The target is a putative auto-transporter adhesin head GIN domain-containing protein from Prevotellaceae.

Target sequence: MKKIMFLMLTAIVTMTSCKEMKITADSQSPQVTTIRNEVKDFEAIEIYGSVNVVYQQANTYHVSVKAPQSLLKNVETSVSDKRLKIMIKTPNTFFNVGNSDDVTVTVSSPDLVGIFLKGSGDFKCNGHIDTDNMMIDLRGSGDIDLQSLICDNLKVVLSGSGDIDLPNVTARNTNLSLIGSGDIDITQHQVIATRMDLKGSGDIELKAVDCGTIESQVIGSGDINIEGTAQRERHDVKGSGDVYTNKLVLR

Starting minibinder: MREELEKLQEEIMKFYEKAVDLGDEELIKRFDALLAKLFQLMVFFEMVEPNPDSPNYEEYKEEVEKEYKKLKKMFKELVEKLKEKEKR

Here is the predicted structure of the unmutated complex.
């Protein structure tokens, strides 16, 4: 226990925490908002570290950064291969997670086909997203919250201990993959085919409204809870986890 | 390094499933902890890799390699424990 905890703490501190990255951010600096002009032509967003992103689908591109003035020059908002990359770019600030709540990037674009969050930050959209395909990939302990999504194909991958909340999805196909101890919550409508793969101790909660086939696999101690209405179901469980379908009506 | 980390994840998941098949709760917990450490290292690697102009880039690259070797050692030890229990 003591040696294992020490190795974890040392790795976190030296790799992903404040100790490895000397704290140079002045949290007493006044918060300012600056518009990042000429940031356009992206259809996906990559977020590194503990940066918070607020998204709205709109007919125009917009990127603005709200942060302490001392950090503004270190917040990267660059586009490559139609992907907007958002991170705090210095070794001294990568690991200062205590001050990362101070950085918020507000983004809008006509289309969004991918959200890639790597770290402990947040991605939030309170509005509606309508697209062809959506890829959501969360690695780490952050949170992704999309209030309303319409697409054809939805793929969700959560690796770690974060949370993904999708309370209003309309799609043709959904594929949910959770590795670790995080949580995926989804309410989906009229989805023809659903695949859920859970490996570890996390949880997937699915509300299905008039869906077709739902297939799931659990390996480990995690749980999948399914409720609502669907046409067919098939589940496989290895270990002490469960797939609960007592509130699911097949028709 | 990206390919190496991804390959390590695939190998860990393969033996995680074997630990679940054995029903050994202690091994399962140790594989869970190993996966958590791997995901933390992957996040750190993805913050370091795209910043070659960072003044501490070489130090961080060395730290990624060092932590990767520690994870591989921990993984090999767990695999040896799993194989001993399969013989029982």
């Amino acid at each position: 226990m003591k040696k294992i905890m020490f190795l974890m703490l040392t790795a976190i501190v030296t790799m992903t925490s404040c100790k490895e990255m000397k704290i140079t951010a002045d949290s007493q600096s006044p918060q300012v908002t600056t518009i990042r002009n000429e940031v356009k032509d992206f259809e996906a967003i990559e977020i590194y570290g503990s940066v918070n992103v607020v998204y709205q689908q709109a007919n125009t591109y917009h990127v603005s950064v709200k942060a302490p003035q001392s950090l503004l020059k270190n917040v990267e908002t660059s586009v490559s291969d139609k992907r907007l990359k958002i991170m705090i770019k210095t070794p001294n600030t990568f690991f200062n997670v205590g001050n990362s709540d101070d950085v918020t990037v507000t983004v809008s674009s006509p289309d969004l086909v991918g959200i890639f969050l790597k770290g402990s930050g947040d991605f939030k959209c309170n509005g509606h997203i309508d697209t062809d395909n959506m890829m959501i990939d969360l690695r780490g302990s952050g949170d992704i919250d999309l209030q309303s999504l319409i697409c054809d194909n939805l793929k969700v991958v959560l690796s770690g201990s974060g949370d993904i909340d999708l309370p209003n999805v309309t799609a043709r196909n959904t594929n949910l993959s959770l590795i670790g101890s995080g949580d995926i919550d989804i309410t989906q409508h009229q989805v023809i085919a659903t695949r859920m793969d859970l490996k570890g101790s996390g949880d997937i909660e699915l509300k299905a409204v008039d869906c077709g086939t739902i297939e799931s696999q659990v390996i480990g101690s995690g749980d999948i809870n399914i409720e609502g209405t669907a046409q067919r179901e098939r589940h496989d469980v290895k270990g002490s986890g469960d797939v609960y379908t007592n509130k699911l009506v097949l028709r | 390094m990206r390919e190496e980390l991804e390959k390590l994840q695939e190998e860990i998941m393969k033996f995680y499933e074997k630990a679940v098949d054995l029903g050994d709760e202690e091994l399962i917990k140790r594989f869970d902890a190993l996966l958590a450490k791997l995901f933390q290292l992957m996040v750190f690697f993805e913050m370091v890799e795209p910043n070659p102009d960072s003044p501490n880039y070489e130090e961080y690259k060395e730290e990624v390699e060092k932590e990767y070797k520690k994870l591989k050692k921990m993984f090999k030890e767990l695999v040896e424990k799993l194989k001993e229990k399969e013989k029982r």

Every structure and binding change here is a computed prediction, not a measurement.

## Round 1: Two tyrosines and a glutamate

Which is predicted to bind more strongly, E17Y+D21Y+M42E or the starting design? The starting design, by far.

The binder's E17 and D21 both form salt bridges with target K238, while its M42 rests against target R139. With all three replaced, the binder has no reliable placement. Losing the charge pairs is a plausible cause, but M42E could share the blame.

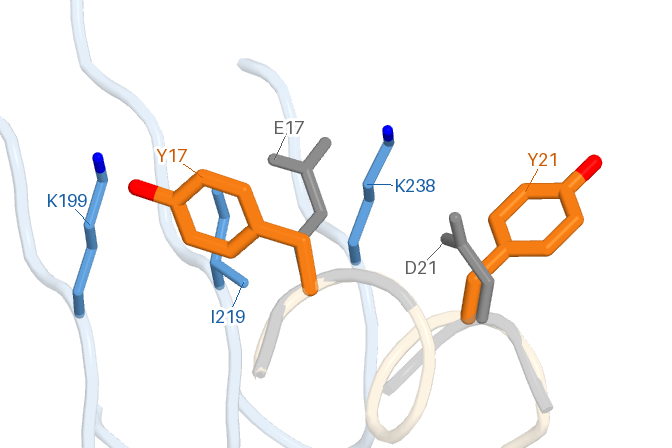
E17Y and D21Y overlaid on the earlier pose, with old side chains gray, new ones orange, and target K199, I219 and K238 blue. The close-ups each come from a single predicted structure, whose polar contacts are dashed; the text goes by what most predictions agree on, which may be fewer bonds.

## Round 2: Aromatics on helix 2

Is predicted binding stronger or weaker with K37W+F39S+F44S? Much weaker.

Binder F39 lies across target S159, G160 and I179, F44 meets target M15 and F95, and K37 touches target M8. The variant finds no convincing pose. Small, polar serines probably cannot replace the rings' nonpolar surface, though the three mutations aren't tested separately.

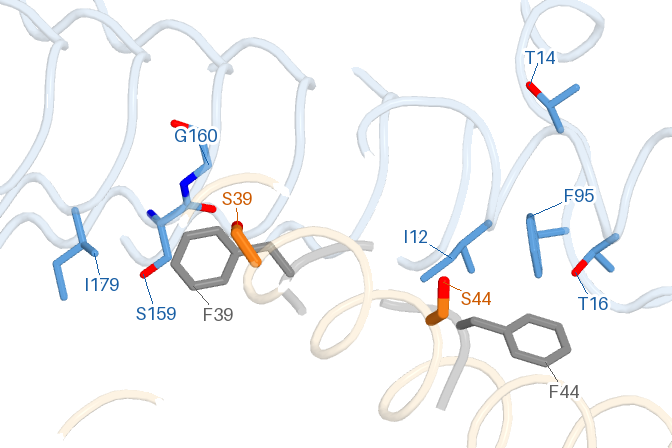
F39S and F44S, with target residues including F95, S159, G160 and I179.

## Round 3: Histidine at 40

Would you keep Q40H or drop it? Either way, predicted binding hardly moves, so the starting design stays.

Binder Q40 touches target I12, whereas histidine finds no lasting partner. The pose shifts, bringing binder V20 against target G220 and taking binder M47 off target G49.

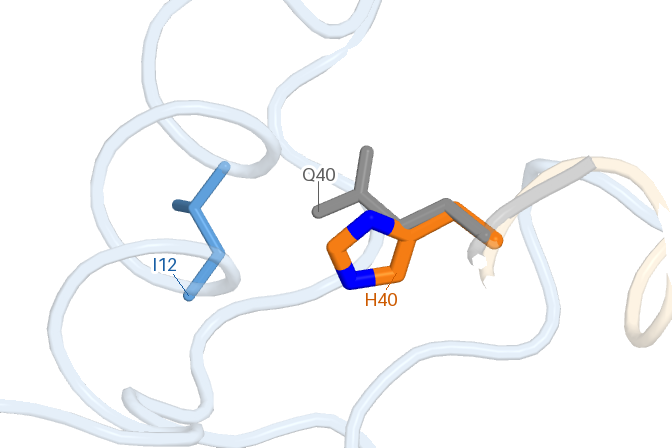
Q40H beside target I12.

## Round 4: Arginine at 37

Gain, loss or no change from K37R? No real change is predicted, and K37 stays.

Arginine preserves the charge but loses the contact with target M8. As the binder shifts, its P50 meets target Y48, while its F44 and M47 leave target F95 and G49. These contacts seem exchangeable.

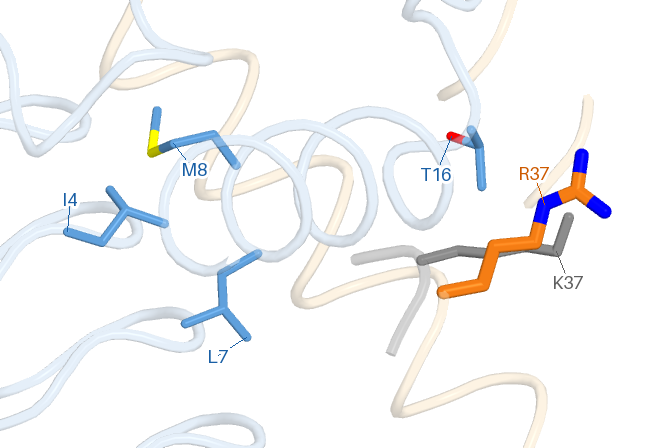
K37R with target I4, L7, M8 and T16.

## Round 5: A loop proline

If P55V were the only difference, would predicted binding remain the same? Yes, roughly, and the mutation is left behind.

P55, in the loop after the binder's second helix, leans on target P91. Valine makes no steady contact, suggesting that this touch contributes little.

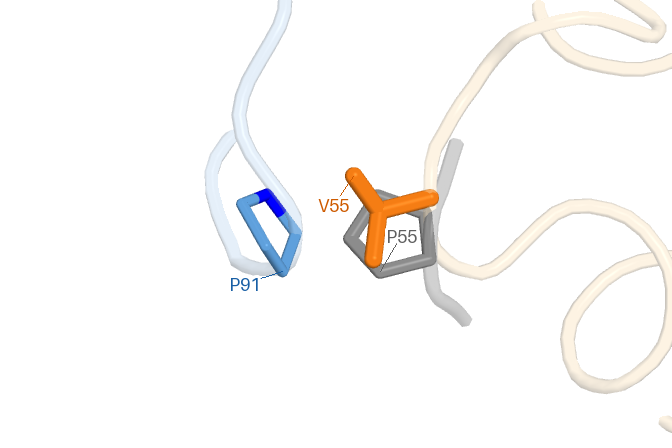
P55V near target P91.

## Round 6: Leucine on helix 1

What does M13L do to binding strength? It is predicted to increase it, and this variant becomes the running best.

Both side chains sit against target I179 and K199, so the contacts alone don't explain the gain. Branched and less flexible than methionine, leucine may fill the same spot while giving up less freedom of movement.

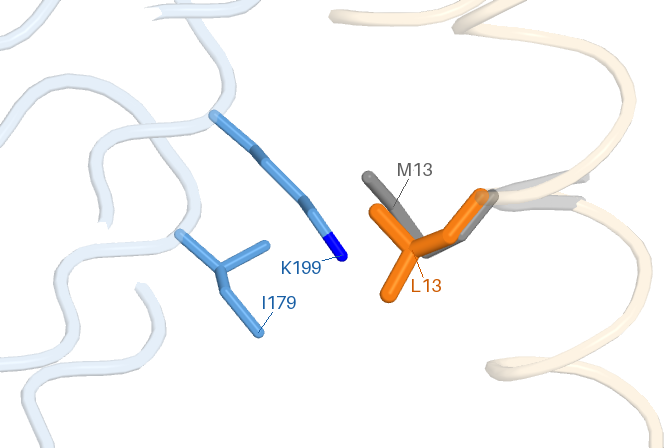
M13L with target I179 and K199.

## Round 7: Arginine at 46

How does E46R rank against the running best? The running best is predicted to bind far more strongly.

E46, on binder helix 2, forms salt bridges with target K118 and R139. Arginine puts a positive charge beside those two positive side chains, and the variant has no dependable pose. Repulsion replacing attraction is the likely reason.

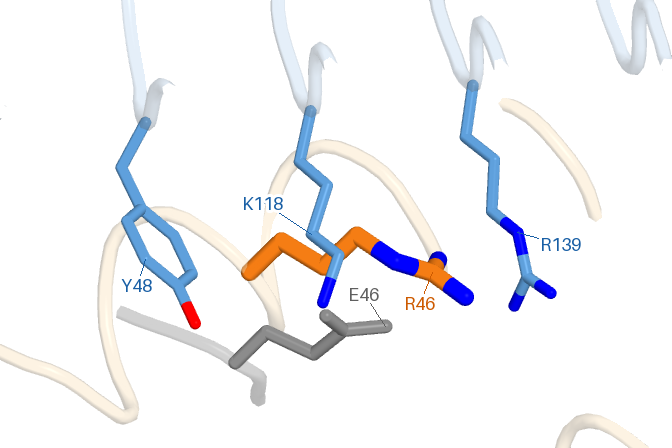
E46R with target Y48, K118 and R139.

## Round 8: Around the helix ends

Stronger or weaker with P50L+N51Q+E84A? Stronger in the prediction, and all three join M13L in the running best.

At the end of binder helix 2, P50 only grazes target K85. In the shifted pose, leucine settles against target Y48 and M87, good partners for a nonpolar side chain. Binder position 51 trades target M87 and K89 for F94 and a hydrogen bond to the T90 backbone. Position 84, on binder helix 3, has no steady contact before or after, so the other two mutations are the likelier contributors.

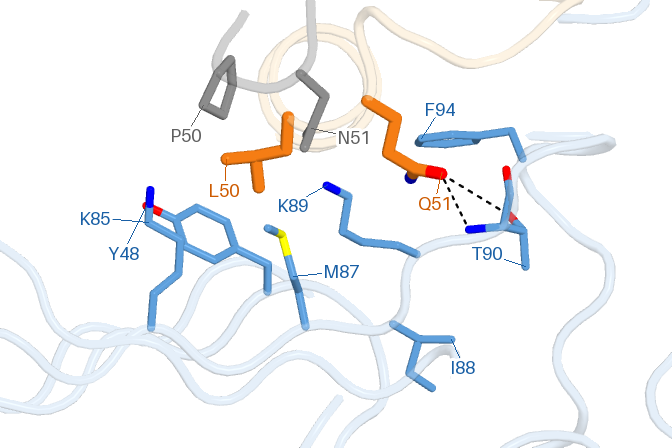
P50L and N51Q, with target residues including Y48, M87, T90 and F94.

## Round 9: Three nonpolar side chains

Keep or drop E17M+V20L+P55L? Drop it, as predicted binding suffers badly.

Binder M17 still touches target I219 but cannot form glutamate's salt bridge with K238. Binder L20 swaps target K238 for G220, and L55 only brushes target P91 and N92. The pose also shifts, pulling binder L13 off target I179 and binder Y16 off target I219. Since position 55 tolerates valine, disruption along helix 1 is the likelier explanation.

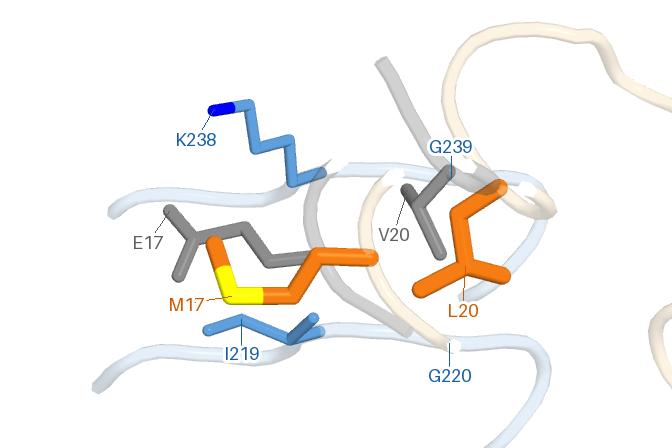
E17M and V20L with target I219, G220, K238 and G239.

## Round 10: One change in each helix

Does Y16Q+L50G+E59I bring a gain, a loss or no change? A predicted loss, so the running best stands.

Binder Y16 covers target G200, I219 and G220, contacts that glutamine gives up. Glycine at 50 makes a backbone hydrogen bond to target K85 but has no side chain for Y48 and M87. Binder position 59 hardly engages in either form. Lost packing at 16 and 50 probably outweighs the additions, which include binder V43 meeting target G119.

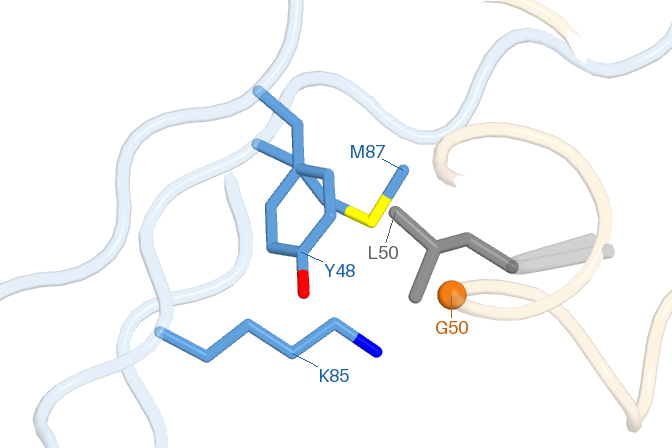
L50G with target Y48, K85 and M87.

## Round 11: Valine at 32

With D32V as the only change, would binding stay the same? No, it is predicted to increase, and D32V enters the running best.

This helix 2 position exchanges a hydrogen bond to target S201 for packing against target G180. The binder resettles: its Y16 hydrogen-bonds to the target's I219 backbone, its E25 hydrogen-bonds to target S221, and its E17 switches salt bridges from target K238 to K199. Glycine leaves room for valine to approach closely, though the benefit may also come from the wider rearrangement.

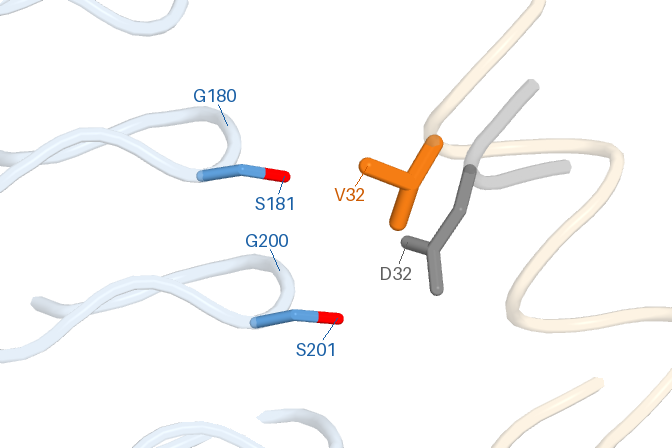
D32V with target G180, S181, G200 and S201.

## Round 12: Methionine at 44

How does F44M affect binding strength? It is essentially unaffected in the prediction, so F44 stays.

The binder's ring rests on target F94 and F95, while methionine reaches target M5 and L9. One set of nonpolar contacts apparently substitutes for another.

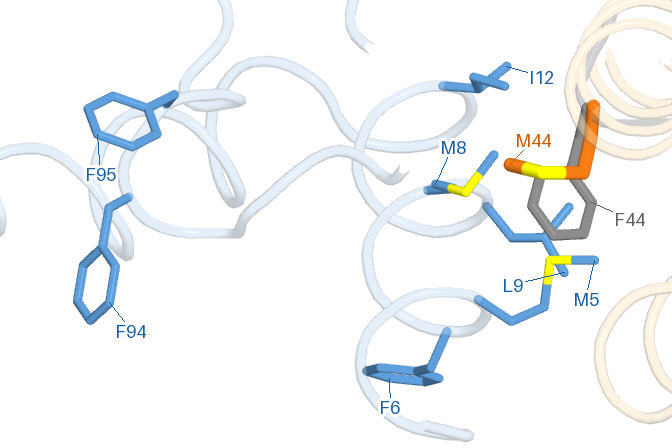
F44M, with target residues including M5, L9, F94 and F95.

## Round 13: Leucine at 40

Which is expected to bind more strongly, Q40L or the running best? Neither; they look equivalent, and Q40 is retained.

Binder Q40 now only skims target I12. Leucine adds packing against target M5 and M8, but contact with this N-terminal stretch seems to earn little.

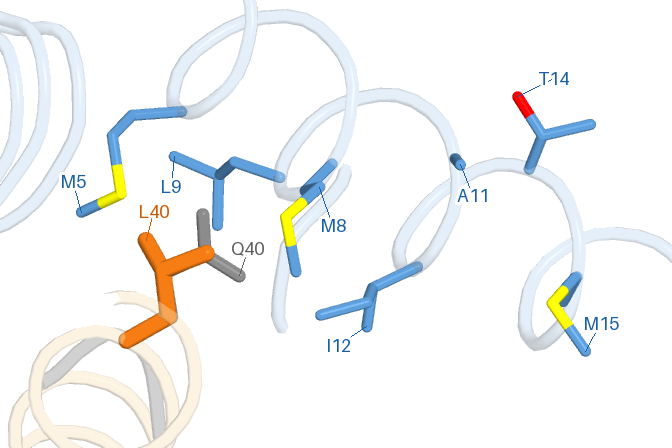
Q40L, with target residues including M5, M8 and I12.

## Round 14: Tyrosine on helix 3

Is modelled binding stronger or weaker with K70Y? About equal, leaving the running best unchanged.

The binder's lysine brushes target S17, and tyrosine makes similarly faint contact with target M8. The pose shifts and binder E25 loses its hydrogen bond to target S221, which suggests that bond is dispensable.

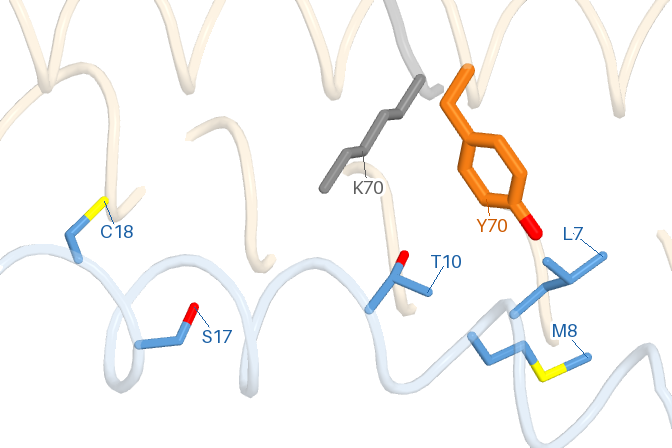
K70Y, with target residues including M8 and S17.

## Round 15: Three polar swaps

Is Q40N+S54D+N56E one to keep or drop? It makes little predicted difference, and the mutations aren't carried forward.

All three binder positions have only glancing contacts. After a shift in pose, N40 and E56 have no steady partner, and D54 just grazes target T90. There is apparently little here to lose.

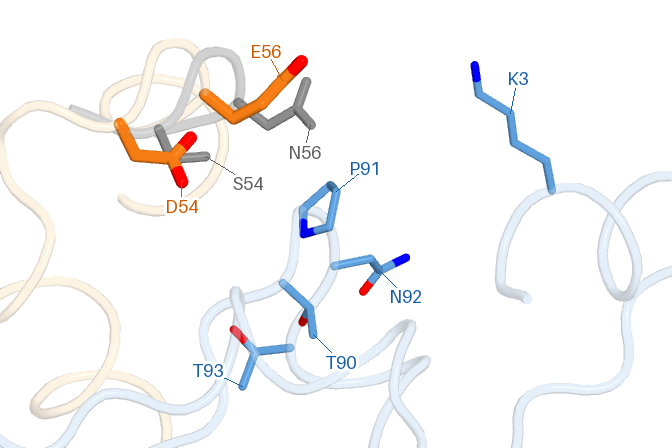
S54D and N56E with target K3, T90, P91, N92 and T93.

## Round 16: Tryptophan at 46

Gain, loss or no change from E46W? A large predicted loss, so E46 stays.

Tryptophan lies against target Y48 and K118, but the salt bridges to K118 and R139 are gone. Together with E46R, this suggests that the site needs negative charge, and that bulk is no substitute.

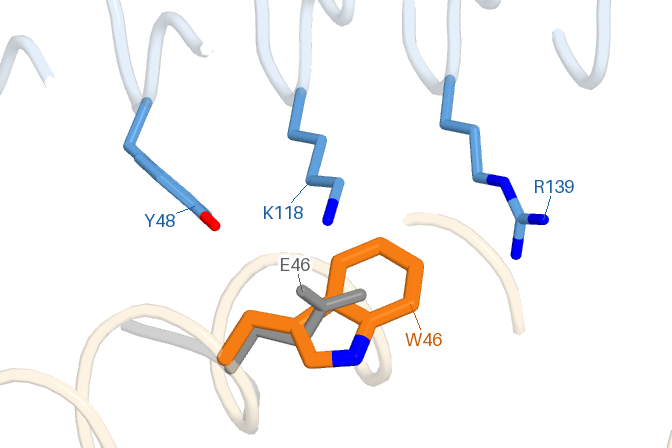
E46W with target Y48, K118 and R139.

## What this target wants

The best design carries M13L+D32V+P50L+N51Q+E84A. Its interface is confidently modelled, and it is predicted to bind far better than the start.

Final sequence: MREELEKLQEEILKFYEKAVDLGDEELIKRFVALLAKLFQLMVFFEMVELQPDSPNYEEYKEEVEKEYKKLKKMFKELVEKLKAKEKR

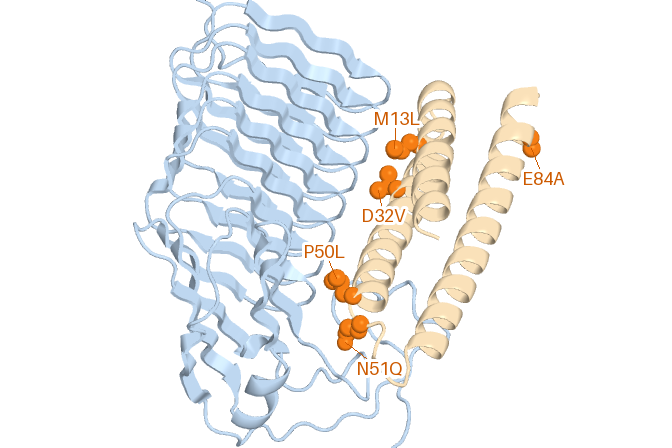
The final complex, with the target pale blue, the binder pale orange and the mutated side chains as orange spheres.

The predictions favor acidic residues facing the target's basic ones. The clearest case is binder E46, paired with target K118 and R139. Binder E17, paired with target K199 in the final design, probably helps too, although it is only changed alongside other residues.

They also favor nonpolar packing on the target's strands and glycine-containing loops. Single mutations support binder L13 against target I179 and binder V32 against target G180. Combined mutations suggest keeping an aromatic Y16 by target I219, an aromatic F39 over target S159, G160 and I179, and a leucine at 50 against target Y48 and M87. Neighboring binder Q51 ends up on target M87 and K89, without its earlier hydrogen bond.

Binder position 40 tolerates every substitution tried, position 44 accepts either phenylalanine or methionine, and new contacts with the target's N-terminus bring no predicted gain. Above all, the predictions argue against a positive or bulky neutral residue at binder position 46. With less certainty, they also argue against removing the acids at 17 and 21 or trading the packing side chains at 16, 39 and 50 for small or polar ones.